# Editing a nanobody against a Sneathiella 6-phosphogluconate dehydrogenase NADP-binding domain-containing protein

Target sequence: MASLSGTSVGFLGLGDVGRPVLRRLKARGATVHATSRSPALRYKMARDAVNLYKTPAEVNNEIQNGIIFLMLSKQSLIDAFLTGEDGLLSNIATGALVVDLGQTSIDATRKYAEMVEAKGAHWMDAPALGSEQDAMEGRLTIRAGGRKEDFDRARPLLDEIARDIKYMGEIGAGQSAVPTL

Starting nanobody, numbered sequentially along the chain: EVQLVESGGGLVQPGGSLRLSCAASGRTEDIFIMGWYRQAPGKGRELVAGIDAFDDKTGYADSVKGRFTISRDNAKNTLYLQMNSLRPEDTAVYYCAFGYGFSITSNEEEYQYWGQGTLVTVSS

Folding the sequences together gives this model.
């Protein structure tokens, strides 16, 4: 039985960096609900048995108070996915946890955490470092910031994609612990 | 960064036609909604036509339905607005707008990139 069997997660950001991470979670037994903007990519990802949706709000419907991973390449994309019409904040459930695997500025991280907290959800900065090969083999390095209970909640999922995981402290501490890009 | 440049505006008589083009450059793979807005003198901007990248679904303002057609050429990274049966009230500066939003909408905040505009004048 795969270690993540019976676990459902959301995943926003299916670029070259996000796809290996998603596939790793799927391979370990997770049910993944994701968004895709490209018709061609949607077709390819459906062959991998990934549940694909047009909007983040639709992903929220599937995962409810579960965990949502972000792997988006820039702040303006995060802004759109979070605050846009049919974005995460439109219907995010109380108790949901957003885990940002990307490298996001500390100021933006604090802003996003406040926004989801206003909806009763939580944010964890968890920048993931490594190559595409490291992602496929579950050997990423993750430095996490946020509430300790949120880190503990996410840990079983993080264990499947990373080899070196450290909890660094309060929100933003993960982003502080990685090289600035 | 995405840069948008409109072209094709000009002076046309009522009943005439024009085709506007919006050439996009830069990283457009994350763009999901695209639209044409117009702003007549002394008026706010209004969405005239929109198209999405998901399934090429289109939407039109009631004032232009049946007369205007939005389309795109993904290979050329270009958005078009074919305007037929033009009327004096279509006189405006036309802007193309690209955004990361998920549905065609008149909410300007959903569009992150804007062109500089091209003037269309419909007058005898």
């Amino acid at each position: 039985m795969a270690s993540l069997s019976g676990t459902s997660v959301g995943f926003l950001g299916l670029g070259d960096v996000g796809r290996p991470v998603l596939r790793r979670l799927k391979a370990r037994g997770a049910t993944v609900h994701a968004t895709s903007r490209s018709p061609a990519l949607r077709y390819k990802m459906a062959r991998d048995a990934v549940n694909l949706y047009k909007t983040p709000a639709e992903v929220n419907n599937e995962i409810q108070n579960g965990i949502i991973f972000l792997m988006l390449s820039k702040q303006s994309l995060i802004d759109a996915f979070l605050t846009g019409e049919d974005g995460l904040l439109s219907n995010i459930a109380t108790g949901a946890l957003v885990v940002d695997l990307g490298q996001t500025s500390i100021d933006a991280t604090r802003k996003y955490a406040e926004m989801v907290e206003a909806k009763g959800a939580h944010w964890m900065d968890a920048p993931a470092l490594g190559s595409e090969q490291d992602a496929m083999e579950g050997r990423l390095t993750i430095r996490a910031g946020g509430r300790k209970e949120d880190f503990d909640r996410a840990r079983p999922l993080l264990d499947e994609i990373a080899r070196d995981i450290k909890y660094m402290g309060e929100i933003g501490a993960g982003q502080s612990a990685v090289p600035t890009l | 960064e995405v840069q948008l440049v409109e072209s094709g505006g000009g002076l046309v008589q009522p009943g005439g036609s024009l085709r506007l083009s919006c050439a996009a450059s830069g990283r457009t793979e994350d763009i999901f909604i695209m639209g044409w807005y117009r702003q007549a003198p002394g008026k706010g901007r209004e969405l005239v036509a929109g198209i999405d990248a998901f399934d090429d679904k289109t939407g039109y303002a009631d004032s232009v339905k049946g007369r205007f057609t939005i389309s795109r050429d993904n290979a050329k990274n270009t958005l078009y607005l074919q305007m037929n049966s033009l009327r004096p009230e279509d006189t405006a500066v036309y802007y193309c707008a690209f955004g990361y939003g998920f549905s065609i909408t008149s909410n300007e905040e959903e569009y992150q990139y804007w062109g500089q505009g091209t003037l269309v004048t419909v007058s005898s």

All structures and effects on binding described here are computed predictions, not measurements.

## Phe102→Gln

Phe102→Gln is predicted to impair binding. In the starting design, our first incumbent, this CDR3 phenylalanine rests against the target's Thr55, Pro56 and Phe81. With glutamine, no reliable complex is modelled, so its contacts cannot be read. A flexible polar amide is probably a poor substitute for a ring on this largely nonpolar patch.

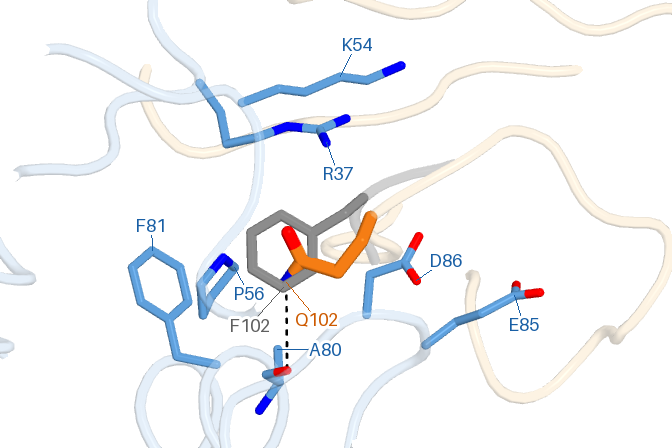
Phe102→Gln near target Lys54, Pro56 and Phe81, with the old side chain in gray, the new one in orange and target residues in blue. Here and below, any dashes link polar atoms that lie close in one sampled model; only those that persist from model to model count as bonds in the text.

## Glu110→Tyr

With Glu110→Tyr, predicted affinity is lower. The CDR3 glutamate lies against target Gly84 and Glu85 and hydrogen bonds to the Glu85 backbone. Tyrosine removes a close pairing of negative charges, yet the candidate has no dependable placement on the target. Losing the hydrogen bond or adding bulk may outweigh that relief.

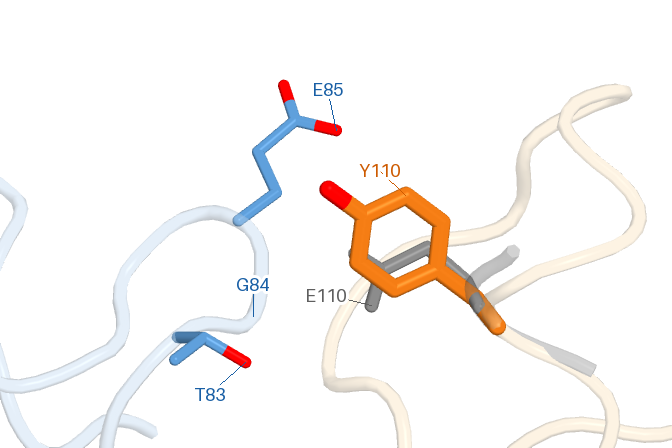
Glu110→Tyr beside target Thr83, Gly84 and Glu85.

## Phe102→Pro

The modelled interface deteriorates with Phe102→Pro. The phenylalanine's packing on target Thr55, Pro56 and Phe81 gives way to an uncertain binding position. Proline is nonpolar, but it has little reach and restricts the backbone, either of which could unsettle CDR3.

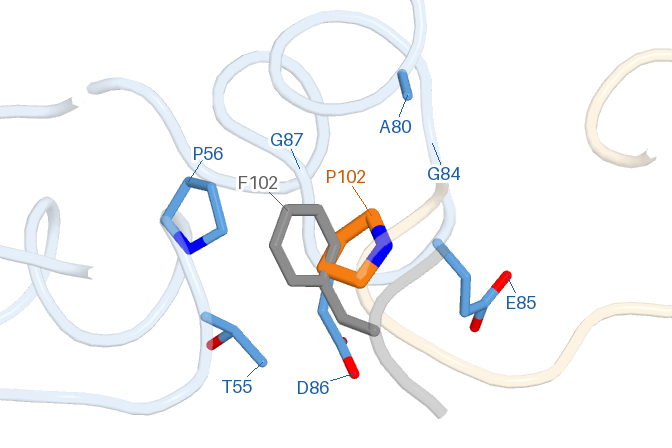
Phe102→Pro near target Thr55, Pro56 and Ala80.

## Phe102→Leu

The Phe102→Leu candidate is predicted to bind worse. Leucine keeps a sizeable hydrophobic side chain, yet it too leaves the complex poorly defined. Taken with glutamine and proline, this suggests that the patch around target Pro56 and Phe81 responds to the shape of the phenyl ring as well as its hydrophobicity.

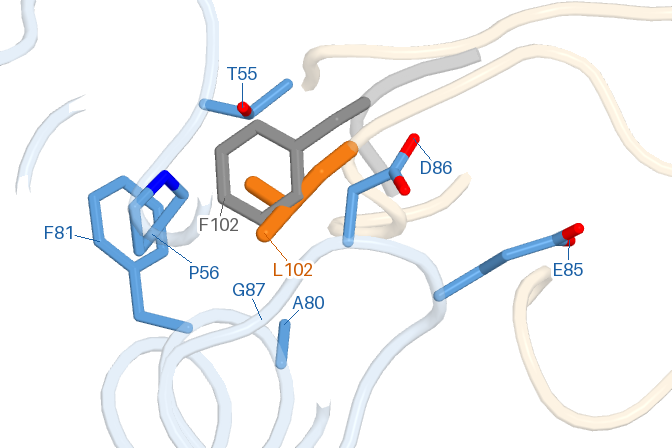
Phe102→Leu near target Thr55, Pro56 and Phe81.

## Tyr100→His

Tyr100→His lowers predicted affinity. This CDR3 tyrosine lies on the target's helical Ser76, Leu77 and Ala80, hydrogen bonds to Lys74, and makes a backbone hydrogen bond with Arg37. The histidine candidate cannot be placed with confidence. Its smaller, more polar ring may be unable to cover the helix while also reaching the lysine.

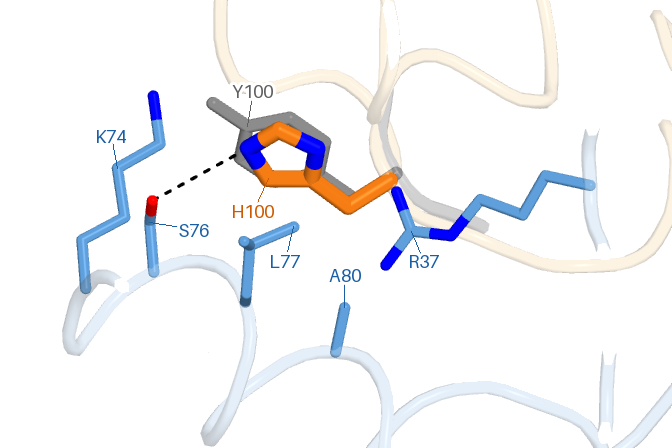
Tyr100→His near target Arg37, Lys74, Ser76, Leu77 and Ala80.

## Thr105→Asn

Thr105→Asn leaves predicted binding about the same. The CDR3 threonine touches target Glu85 and hydrogen bonds to it, whereas asparagine makes no lasting contact. The like-charge approach of binder Glu110 to Glu85 also disappears. Either the threonine contributes little or the changes offset each other, and the starting design remains the incumbent.

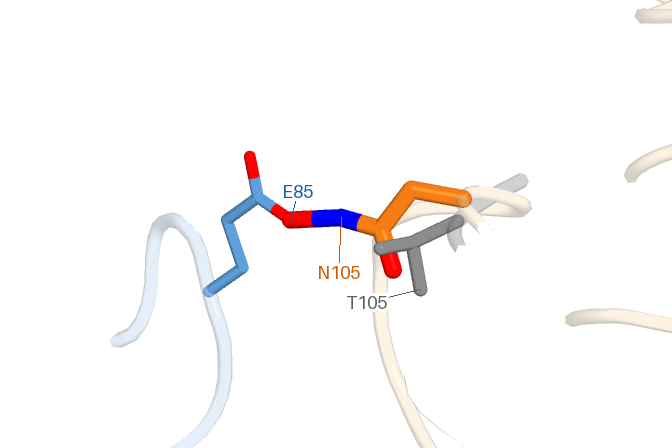
Thr105→Asn beside target Glu85.

## Phe54→Gln

For Phe54→Gln, the prediction is weaker binding. This CDR2 phenylalanine packs against target Arg42 and Lys54, with a backbone hydrogen bond to Arg42. Glutamine yields no trustworthy arrangement of the two chains. Arginine and lysine have hydrocarbon stems and positive ends that both pair well with an aromatic face, which an amide probably cannot replace.

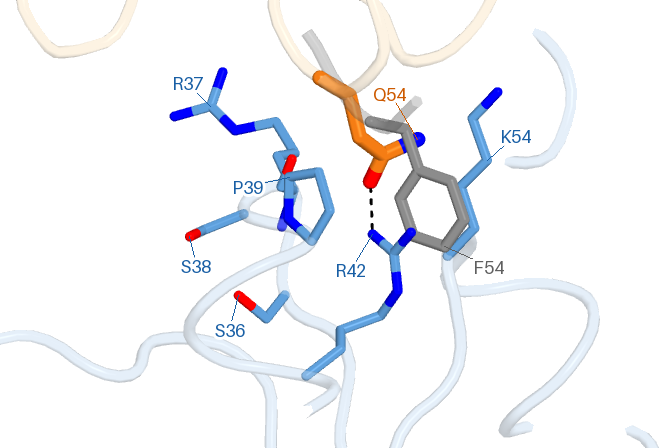
Phe54→Gln near target Pro39, Arg42 and Lys54.

## Asp52→Phe

Asp52→Phe is expected to impair binding. The CDR2 aspartate forms a salt bridge with target Lys54, and with phenylalanine in its place the docking becomes uncertain. The lysine already has binder Phe32 and Phe54 against it, so it plausibly needs a countercharge more than another ring.

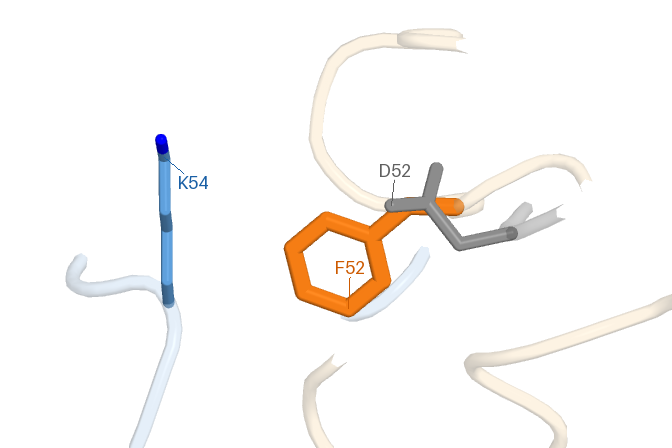
Asp52→Phe beside target Lys54.

## Phe54→Val

Predicted affinity falls with Phe54→Val. The original ring lies against target Arg42 and Lys54, but the valine candidate has no well-defined position. A short, branched side chain probably offers too little surface to these long residues.

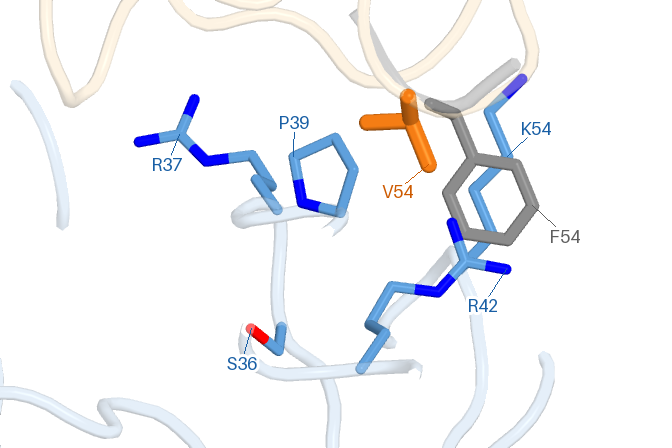
Phe54→Val near target Pro39, Arg42 and Lys54.

## Phe54→Trp

Phe54→Trp is predicted to improve binding greatly. Tryptophan keeps the backbone hydrogen bond to target Arg42 and the packing on Arg42 and Lys54, and extends to Tyr53 in the adjoining strand. Binder Tyr100 also gains packing against target Lys74. The broader indole ring appears to cover the site more fully, which fits the poorer predictions for glutamine and valine. This candidate becomes the incumbent.

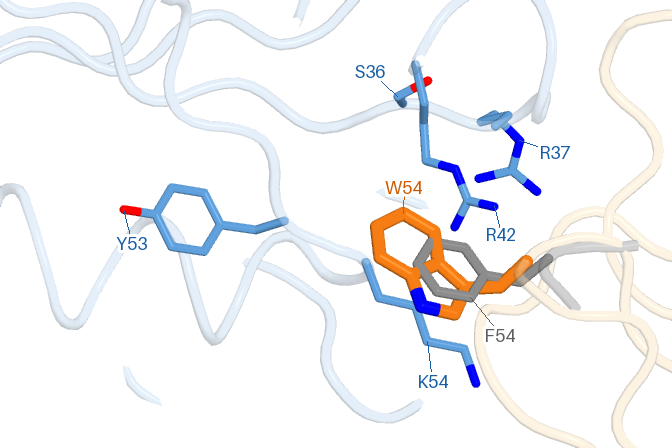
Phe54→Trp near target Arg42, Tyr53 and Lys54.

## Gly101→Ser

With Gly101→Ser, the modelled interface deteriorates. The CDR3 glycine makes a backbone hydrogen bond with target Arg37; serine loses it and only grazes Glu85. Binder Ser103 gains a hydrogen bond to target Asp86, but Thr105 and Glu110 lose theirs to Glu85, and Tyr100 no longer packs on Lys74. Such scattered changes suggest that glycine permits a loop shape that even a small side chain disturbs.

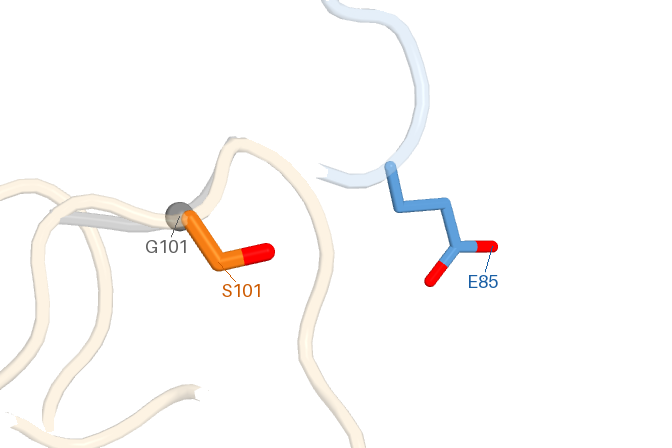
Gly101→Ser with target Glu85.

## Tyr100→Arg

The Tyr100→Arg candidate is predicted to bind far worse. In the incumbent, tyrosine packs on target Lys74, Ser76 and Leu77 and hydrogen bonds with Lys74 and, through the backbone, Arg37. Arginine gives no credible complex. As with histidine, the tyrosine's fit is probably lost, and a positive charge near Lys74 and Arg37 may add repulsion.

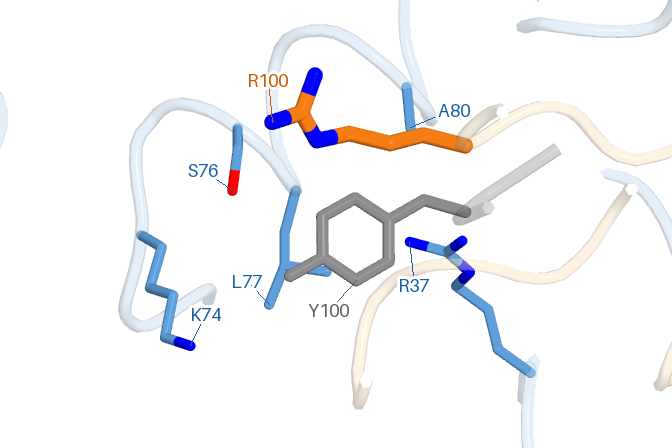
Tyr100→Arg near target Arg37, Lys74, Ser76 and Leu77.

## Gly99→Ile

Gly99→Ile sharply lowers predicted affinity. This CDR3 glycine only brushes target Arg37, yet with isoleucine the binding position is unresolved. Direct contacts do not explain so large an effect. A bulky, branched residue may distort the loop that presents binder Tyr100 and Phe102.

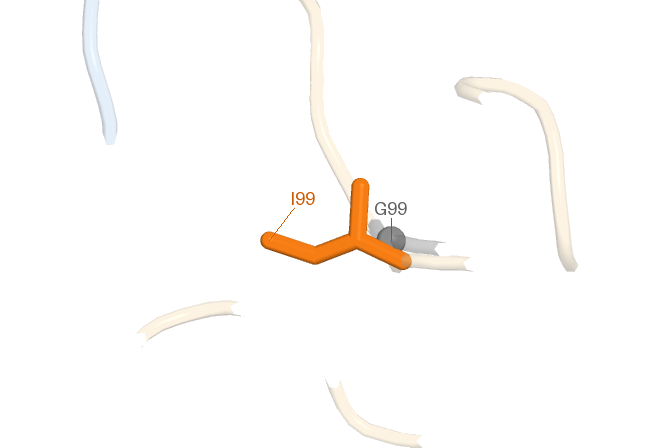
Gly99→Ile, with no target residue close enough to be drawn.

## Trp54→Leu

Trp54→Leu is predicted to impair binding severely. Where tryptophan spreads across target Arg42, Tyr53 and Lys54, leucine leaves the nanobody without a reliable placement. Glutamine, valine and leucine all fare worse than the rings they replace, pointing to a need for a broad aromatic face.

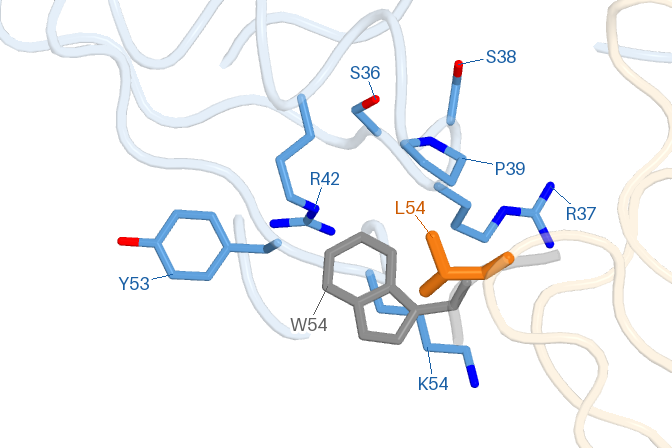
Trp54→Leu near target Arg42, Tyr53 and Lys54.

## Phe32→Gly

Predicted affinity is higher with Phe32→Gly. The CDR1 phenylalanine packs on target Arg37 and Lys54, while glycine has only a glancing contact with Arg37. Binder Tyr113 gains a hydrogen bond to target Lys74. Binder Thr105 and Glu110 lose their hydrogen bonds to Glu85, and the like-charge approach of Glu110 goes too.

The contacts alone do not explain the gain, though removing the ring may let the loops settle more comfortably. This candidate, which retains Trp54, is the new incumbent.

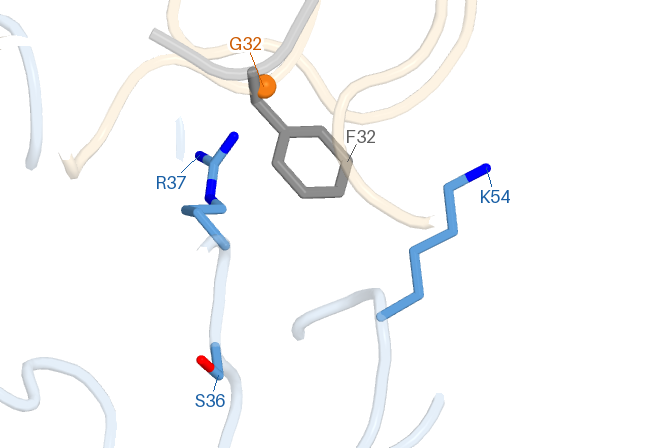
Phe32→Gly near target Ser36, Arg37 and Lys54.

## Ser103→Tyr

The modelled interface improves with Ser103→Tyr. The CDR3 serine scarcely reaches target Asp86, whereas tyrosine lies against Glu85 and Asp86 and hydrogen bonds to Asp86. Neighbouring binder Phe102 also gains packing on target Lys54. Tyrosine seems to suit this acidic loop by offering both reach and a hydrogen-bond donor. The edit joins Trp54 and Gly32 in the incumbent.

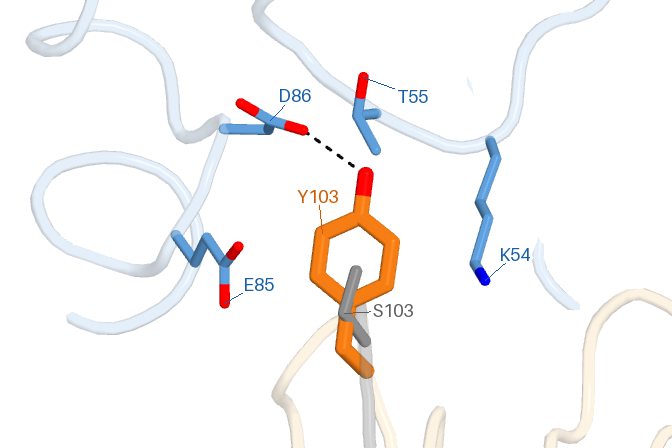
Ser103→Tyr near target Lys54, Glu85 and Asp86.

## Phe102→Trp

Phe102→Trp is predicted to weaken binding. In the incumbent, phenylalanine packs on target Arg37, Lys54, Thr55, Pro56 and Phe81, with a backbone hydrogen bond to Lys54. Tryptophan keeps all this, spreads along the target loop from Gly84 to Gly87, and hydrogen bonds to the Glu85 backbone. Meanwhile, binder Tyr100 trades packing on Lys74 for Ala80.

The extra contacts do not account for the decline; perhaps the larger ring nudges CDR3 out of its preferred position. Phenylalanine appears to fit better than any of the replacements tried, and it stays.

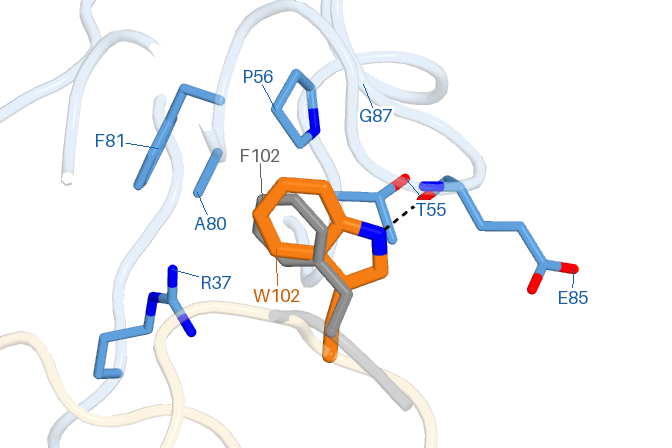
Phe102→Trp near target Thr55, Pro56, Phe81 and Glu85.

## The resulting design

The best design overall carries Phe32→Gly/Phe54→Trp/Ser103→Tyr. It is predicted to bind far better than the starting nanobody, and its interface is modelled with confidence.

Final sequence: EVQLVESGGGLVQPGGSLRLSCAASGRTEDIGIMGWYRQAPGKGRELVAGIDAWDDKTGYADSVKGRFTISRDNAKNTLYLQMNSLRPEDTAVYYCAFGYGFYITSNEEEYQYWGQGTLVTVSS

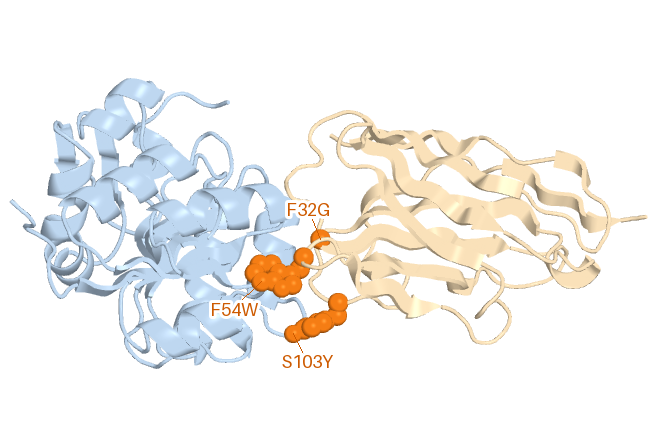
The whole final complex, with the target in pale blue, the binder in pale orange and the side chains that differ from the start as orange spheres.

## What this target wants from a binder

The predictions favor aromatic side chains matched in size to their sites. Binder position 54 does best with tryptophan, against target Ser36, Arg42, Tyr53 and Lys54. Position 102 favors phenylalanine, over Thr55, Pro56 and Phe81. Tyrosine is preferred at 100, along Lys74, Ser76 and Leu77, and at 103, where it reaches Glu85 and hydrogen bonds to Asp86.

Around these rings, the models favor keeping binder Asp52 paired with target Lys54, and glycine at binder positions 32, 99 and 101. Backbone hydrogen bonds from Tyr100 and Gly101 to target Arg37 appear to help seat CDR3. Binder Glu1 and Tyr113 also engage target Lys74 in the final model, though neither was tested by an edit. The hydrogen bonds from binder Thr105 and Glu110 to Glu85 seem dispensable.

The predictions argue against nonaromatic residues at binder positions 54 and 102, histidine or arginine at 100, an aromatic ring in place of Asp52 or Glu110, and added side chains at 99 or 101. They also caution against adding bulk simply to make more contacts: tryptophan is favored at 54 but disfavored at 102, and position 32 does better without its ring.